Designing a minibinder against an ATP-binding protein from the Chlorobium/Pelodictyon group

The site on this ATP-binding protein from the Chlorobium/Pelodictyon group posed a mixed chemical problem: an exposed β-strand edge lay beside a helix bearing both hydrophobic and acidic side chains. A binder had to replace the water around these groups with suitable partners.

Target sequence: MGECVITVRGSVDAYEALREEVRLFAAEEGYGRDFCGQLQLSLKELFVNAVRHGNRGMEHLRITFRFQASLEANGPVLRVSVTDCGSGFALADLADPTSPQFLLRSSGRGMYIISSIAEIVGVERHGPGCTLRLRYAPY

Starting 73-residue minibinder: QPTRPVMILEDASVVDLDDVEEELGVRILSAEAEIDPLDDDGTEYAVVVRLQTDSGRARVRARVPDPDEFELR

Co-folded model of the target and the binder:
């Protein structure tokens, strides 16, 4: 069971390279095609939100994805975390009911898509950034 | 199994291995770059730099605006 850390600098145009790296990871873990498609859909929404809202379009700031595959009692689990470095609005703040930005959680289809595919496990603030943690059940 | 780091840049005419070492927090032991067209017309290019490091394998990906001027240093 593998672990991959992907650090991305750039605009939303960097998504295609992220998509390819996620495809390679999913293939190495043996995930099915339908799950891979849903994983990619949710990661696109996570990436776009991290760039636009977390980093507020500042292309020098990093977005870090960590993928951790494991086999648990009920089958395969994939844990994904997304960390931005921005001081602005972050996707993780919309998912946290204790966040002052919680009232903005209806601000688009992104959270609807993500929550239909993965369990949002937690959100953490770190200095200038925020980390959103997710759990998937690969099939 | 060790963590596999990947660095994605939007565009690069130069990939500087000292900068990559700093960004990824690794010591690079060897590096190989492969530049390929992204489309059938050969108007878009990308590089994949495959790294052997003191912590395992790593990769850098970027779009390459001009493959004739790309430099790995």
């Amino acid at each position: 069971m593998g672990e991959c850390v992907i650090t991305v600098r750039g605009s939303v145009d960097a998504y295609e390279a992220l998509r390819e790296e996620v495809r390679l990871f999913a293939a190495e873990e043996g995930y099915g095609r339908d799950f891979c498609g849903q994983l990619q859909l949710s990661l696109k929404e996570l990436f776009v939100n991290a760039v636009r809202h977390g980093n507020r379009g500042m292309e020098h700031l990093r977005i870090t994805f960590r993928f951790q595959a494991s086999l648990e009692a009920n089958g395969p689990v994939l844990r994904v975390s997304v960390t931005d470095c921005g001081s602005g609005f972050a996707l993780a703040d919309l998912a946290d009911p204790t966040s002052p930005q919680f009232l903005l959680r209806s601000s688009g289809r992104g959270m609807y898509i993500i929550s239909s595919i993965a369990e949002i496990v937690g959100v953490e603030r770190h200095g200038p950034g925020c980390t959103l943690r997710l759990r998937y059940a690969p099939y | 199994q060790p963590t596999r780091p990947v660095m994605i840049l939007e565009d690069a005419s130069v990939v500087d291995l000292d900068d990559v070492e700093e960004e990824l927090g690794v010591r690079i032991l060897s590096a190989e770059a492969e530049i390929d067209p992204l489309d059938d017309d050969g108007t878009e290019y990308a590089v994949v730099v495959r790294l052997q490091t003191d912590s395992g394998r790593a990769r850098v990906r970027a779009r390459v605006p001009d493959p004739d001027e790309f430099e790995l240093r």

The effect of each replacement was inferred from modelled complexes, so structures and outcomes alike were computed, not measured. Each variant was built on and compared with the reference, the best design up to that point. Replacements are always in the binder.

1. P5E/M7L/E10A had a positive predicted effect and became the reference. On the binder's first strand, E5 and L7 settled against target V5 and T7, which their predecessors had only grazed. In the following loop, E10 had hydrogen-bonded to target S11 but lay near the acidic target D13 and E59. Alanine gave up the bonding and removed the like charge. Closer packing, reduced repulsion or both may have helped.

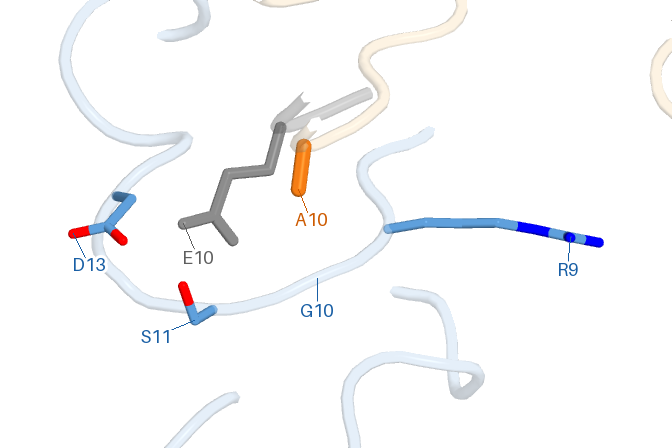
E10A near target R9, G10, S11 and D13, with the old side chain gray, the new one orange and target residues blue. These views use one predicted model apiece and draw its polar contacts as dashes; only those that persist from model to model count as bonds in the text.

2. R4N/V6F/L9Y ranked far worse, and no reliable binding mode emerged. Binder R4 and V6 had paired their backbones with the target strand at E3, V5 and T7. R4 had also formed a salt bridge with target E28, V6 had fitted against target I6 and E21, and L9 had leaned on target R9. Phenylalanine may have been too large for the space at position 6, although the other replacements could have contributed.

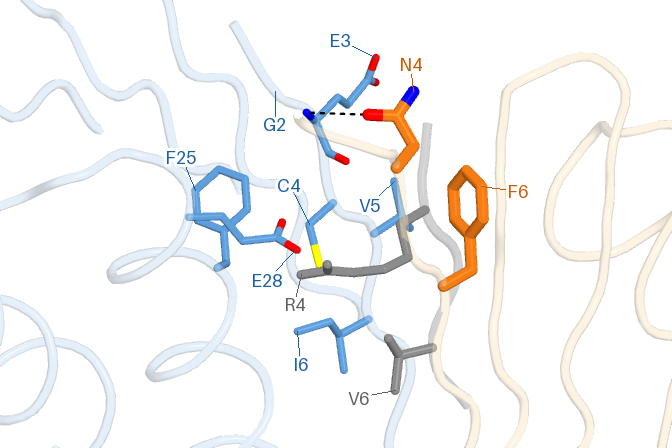
R4N and V6F with target E3, C4, V5, I6, F25 and E28.

3. With P2Y/L7F, computed binding went down. In the N-terminal loop, where proline had hardly reached target E3, Y2 paired with that residue's backbone, lay against target G2 and E28, and hydrogen-bonded to target E28 and E29. F7 kept the contact with target T7 and added R9. However, binder T3 lost its hydrogen bond to target E3, and binder E5 its packing on target V5. The new contacts may have come at the expense of the existing fit.

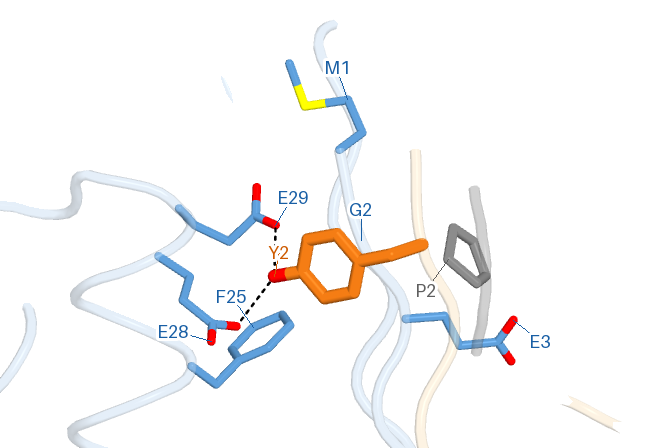
P2Y with target M1, G2, E3, F25, E28 and E29.

4. E5V/V6A/R59F was computed to be unfavorable. Binder V5 made only glancing contact with target V5, while A6 retained valine's backbone bonds and neighbors with a smaller side chain. On the fifth strand, phenylalanine at 59 abolished a salt bridge to target E21, though binder R4 gained one. Reduced hydrophobic bulk at 6 and the missing charge at 59 were both plausible costs.

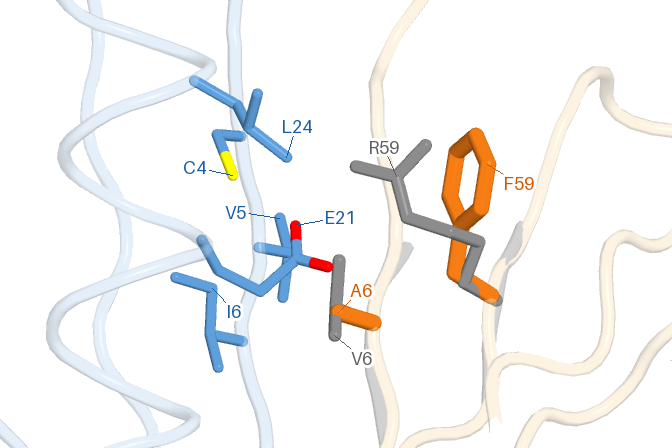
V6A and R59F with target C4, V5, I6, E21 and L24.

5. R4Q/E5V strengthened the modelled interaction and was carried forward. Q4 preserved the backbone pairing with target E3 and V5 and the contact with target C4, exchanging the salt bridge to target E28 for a neutral hydrogen bond. Binder V5 touched target V5 less than glutamate had, so the contacts did not explain the gain. Valine's preference for β-strands might have steadied the binder's edge.

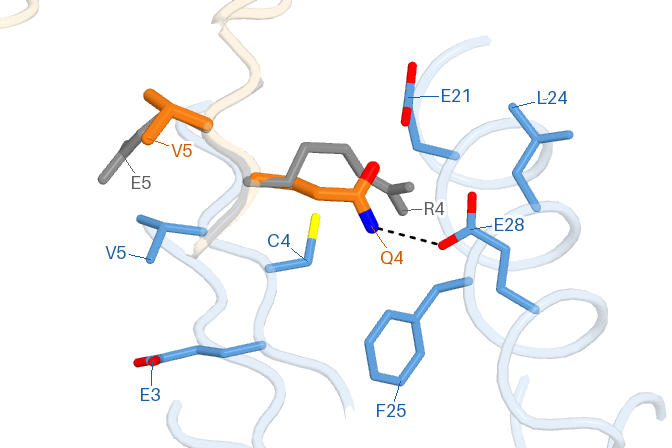
R4Q and E5V with target E3, C4, V5, F25 and E28.

6. For V6W/L7Y/I8L the predicted effect was strongly negative, and the model could not place the binder with confidence. Binder I8 had paired with the backbone of target T7 and R9 while nestling among target I6, V8, A14, A17 and L18, the hydrophobic patch between strand and helix. Leucine changed that shape, tyrosine enlarged the residue facing target T7, and tryptophan probably crowded the space V6 had occupied.

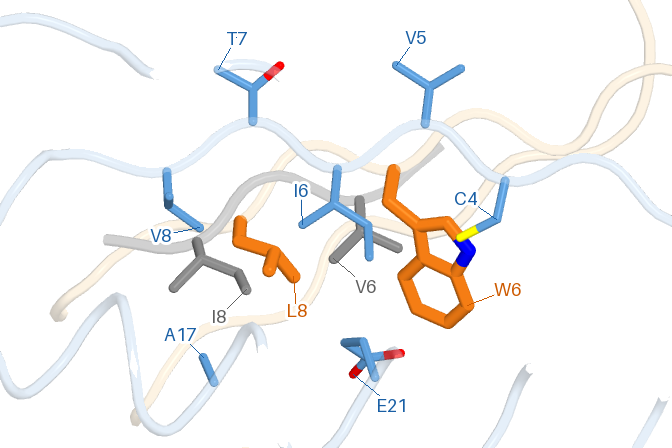
I8L and V6W with target V5, I6, T7, V8, A17 and E21.

7. V6Y/L7N/I8F also ranked far below the reference, leaving no dependable pose. Aromatic rings replaced both β-branched binder residues that had rested on target I6, and a polar asparagine replaced the leucine against target T7. Every aromatic tried at position 6 had now accompanied a large drop, consistent with limited room there, though none was tested alone.

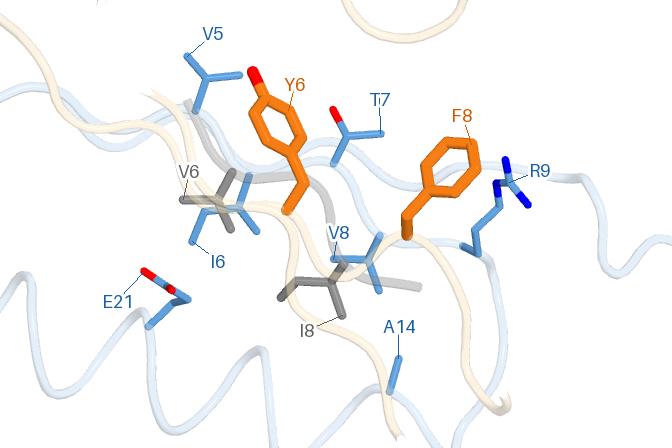
I8F and V6Y, laid onto the earlier design's pose, with target I6, T7, V8, R9, A14 and E21.

8. Q4R/T43D weakened the modelled interaction. Arginine restored the salt bridge to target E28 with the same backbone pairing, and loop position 43 had no lasting target contact before or after. Together with variant 5, this suggested that a salt bridge from position 4 offered no net advantage, perhaps because ordering a long, solvated side chain is costly. An indirect effect of D43 remained possible.

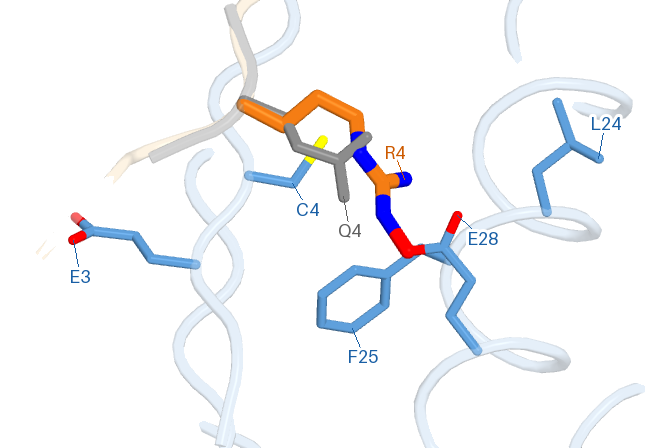
Q4R with target E3, C4, L24, F25 and E28.

9. Computed binding fell sharply with Q4L/I8L/L9Y. Binder positions 4 and 8 both lost their backbone pairing: L4 merely brushed target V5, and L8 left the hydrophobic patch for a faint contact with target R9. Y9 only skimmed target R9 and A14. Leucine is as hydrophobic as isoleucine but branches farther from the backbone, so shape may have mattered at 8, although the accompanying replacements prevented a firm assignment.

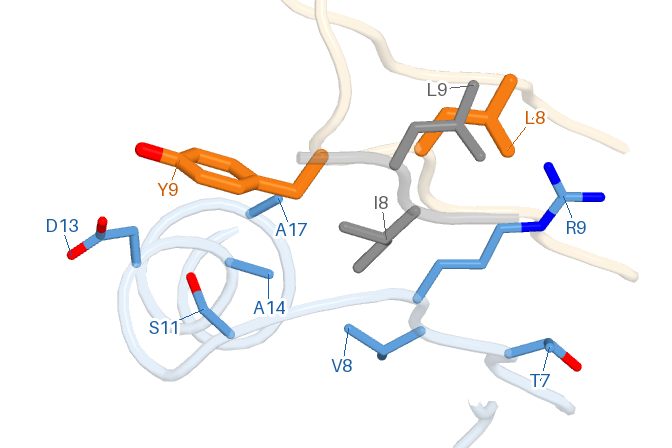
I8L and L9Y with target T7, V8, R9, D13, A14 and A17.

10. I8P/A10S was computed to be highly unfavorable and gave no trustworthy complex. Proline lacks the amide hydrogen used in strand pairing and bends the backbone, so at position 8 it probably disrupted both the bonding to the target strand and the fit into the hydrophobic patch. A10 had scarcely touched target S11, making serine the less likely cause.

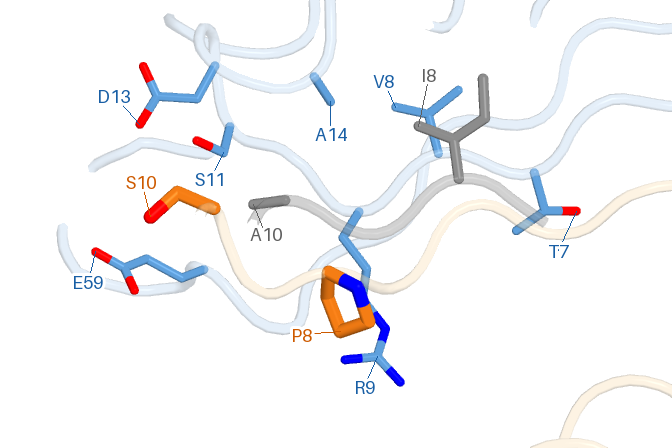
I8P and A10S, laid onto the earlier design's pose, with target T7, V8, R9, S11, D13 and A14.

11. E23Q/R61Y ranked much worse, with the binder's placement left uncertain. From the binder's first helix, E23 had formed salt bridges with target R9 and R62. From the fifth strand, R61 had lain against target E21 and paired with its charge. Both replacements kept polar groups but removed the charge, suggesting that at least one of these ionic contacts helped to orient the binder.

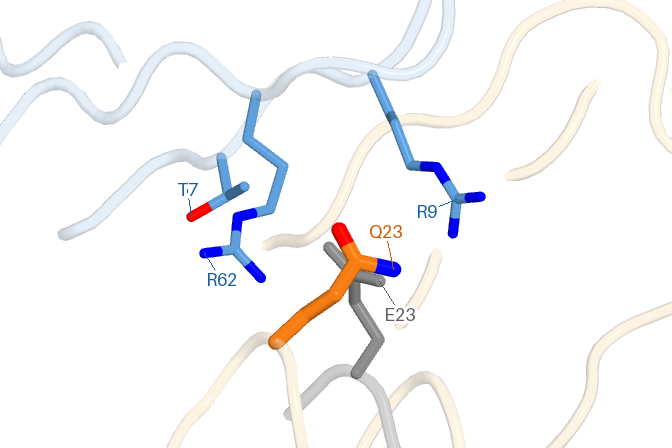
E23Q with target T7, R9 and R62.

12. Computed binding went up with Q4T/V5F, which became the new reference. T4 kept the backbone pairing and the contact with target C4 but had no hydrogen bond to target E28, which instead formed a salt bridge with binder R57. F5, like valine, made little contact with target V5, and binder L9 lost its packing on target R9. The short, strand-favoring threonine may have left E28 accessible to R57, but its contribution could not be separated from that of F5.

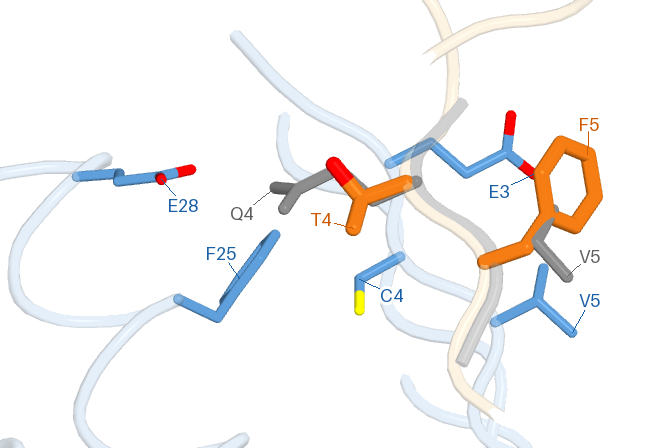
Q4T and V5F with target E3, C4, V5, F25 and E28.

13. T3H/E23Y had a large negative predicted effect. In the N-terminal loop, H3 reproduced threonine's hydrogen bond and packing with target E3, and binder P2 gained backbone pairing with the same residue. Y23 rested on target T7 and no longer bridged to target R9 and R62. Since the N-terminal contacts survived, loss of the carboxylate was the likelier explanation.

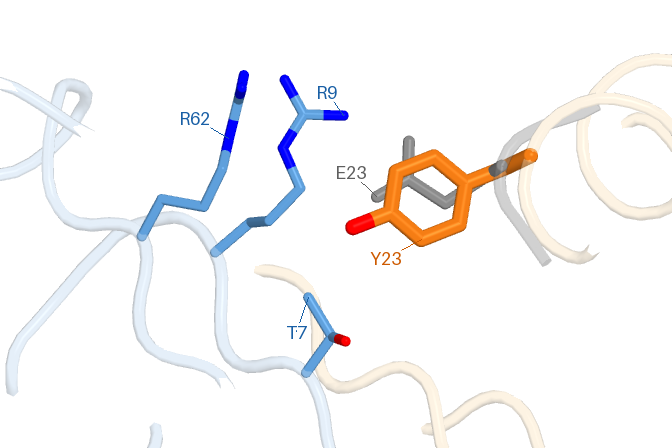
E23Y with target T7, R9 and R62.

14. The modelled interaction got weaker with T4Y/R57Q. Y4 retained threonine's contacts and reached target F25, and binder F5 packed more closely on target V5. Q57, however, made no persistent contact where arginine had paired with target E28. The added aromatic packing apparently did not compensate for that salt bridge, though tyrosine may have carried its own cost.

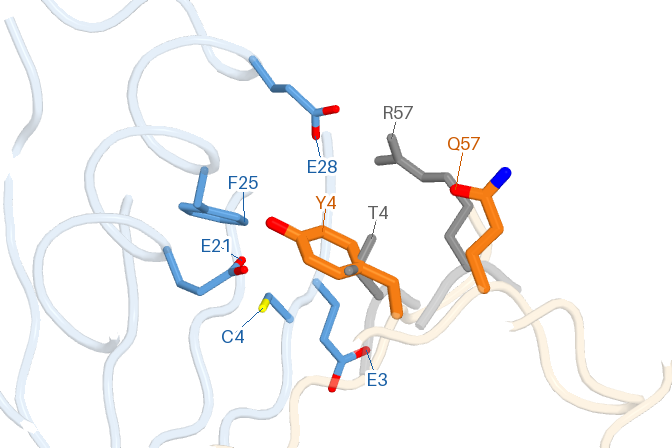
T4Y and R57Q with target E3, C4, E21, F25 and E28.

15. L7Q/R57K ranked worse than the reference. Q7 only grazed target T7 and R9, whereas leucine had sat firmly on T7. K57 kept the positive charge but not the salt bridge to target E28, perhaps because lysine lacks arginine's reach and broad hydrogen-bonding head. Binder F5 again gained packing on target V5, without offsetting these losses.

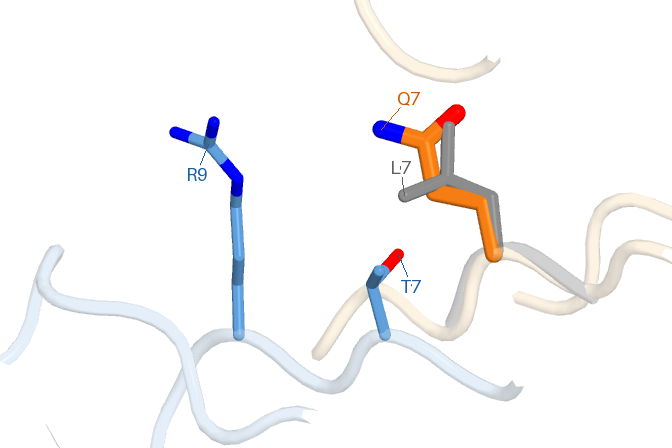
L7Q with target T7 and R9.

16. A10Y/E23A lowered computed binding considerably. Y10 lay against target D13 and A14, which alanine had not reached. A23 lost the salt bridges to target R9 and R62, keeping only a marginal contact with the latter, and binder R61 lost its packing on target A17. Glutamine, tyrosine and alanine at 23 had each accompanied a large drop with a different second replacement, which pointed to the negative charge as the important feature.

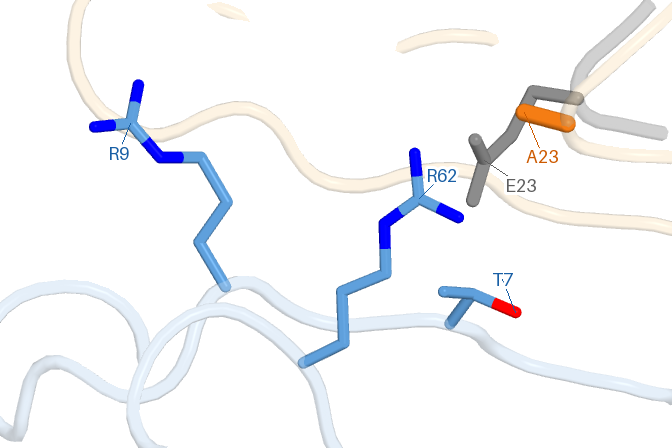
E23A with target T7, R9 and R62.

17. The predicted effect of T3R/I8E was negative. R3 traded a hydrogen bond to target E3 for a salt bridge but came near the like-charged target R66. E8 still touched target V8, A14 and A17, but lost target I6 and L18 and the backbone pairing with target R9. Its side chain instead bonded to R9, which lost its salt bridge with binder E23. Elsewhere, binder Q1, A10 and R63 gained contacts with target M1, R9 and D13, respectively. These gains probably softened, without cancelling, the cost of putting a charge beside the hydrophobic patch.

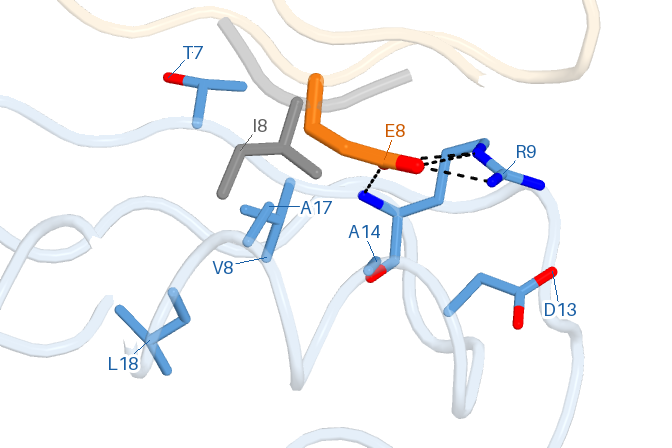
I8E with target T7, V8, R9, A14, A17 and L18.

The best design was variant 12, which differed from the start by R4T/P5F/M7L/E10A. It ranked far better than the starting design, and its interface was predicted with confidence.

Final sequence: QPTTFVLILADASVVDLDDVEEELGVRILSAEAEIDPLDDDGTEYAVVVRLQTDSGRARVRARVPDPDEFELR

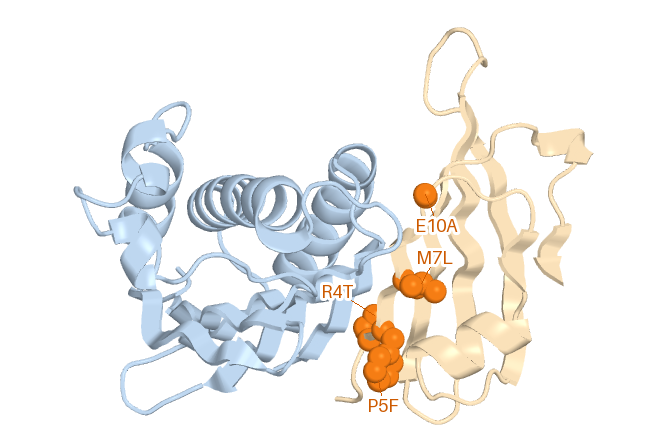
The whole final complex, with the target pale blue, the binder pale orange and side chains that differ from the start as orange spheres.

For this target, the predictions favored a binder strand whose positions 4, 6 and 8 paired with the backbone of target E3, V5, T7 and R9. The preferred side chains there were β-branched: threonine at 4 against target C4, valine at 6 against target I6 and E21, and isoleucine at 8 in the hydrophobic patch. Binder T3 against target E3, L7 against target T7 and a small, neutral residue at 10 completed this edge. Around it, the predictions favored complementary charges: binder E23 facing target R9 and R62, R57 facing target E28, and R59 and R61 facing target E21.

With the caution that replacements were always tested in combination, the predictions argued against aromatics at 6, against leucine, phenylalanine, proline or glutamate at 8, and against giving up E23 or the fifth-strand arginines. Extra peripheral contacts did not raise computed binding when this arrangement was disturbed.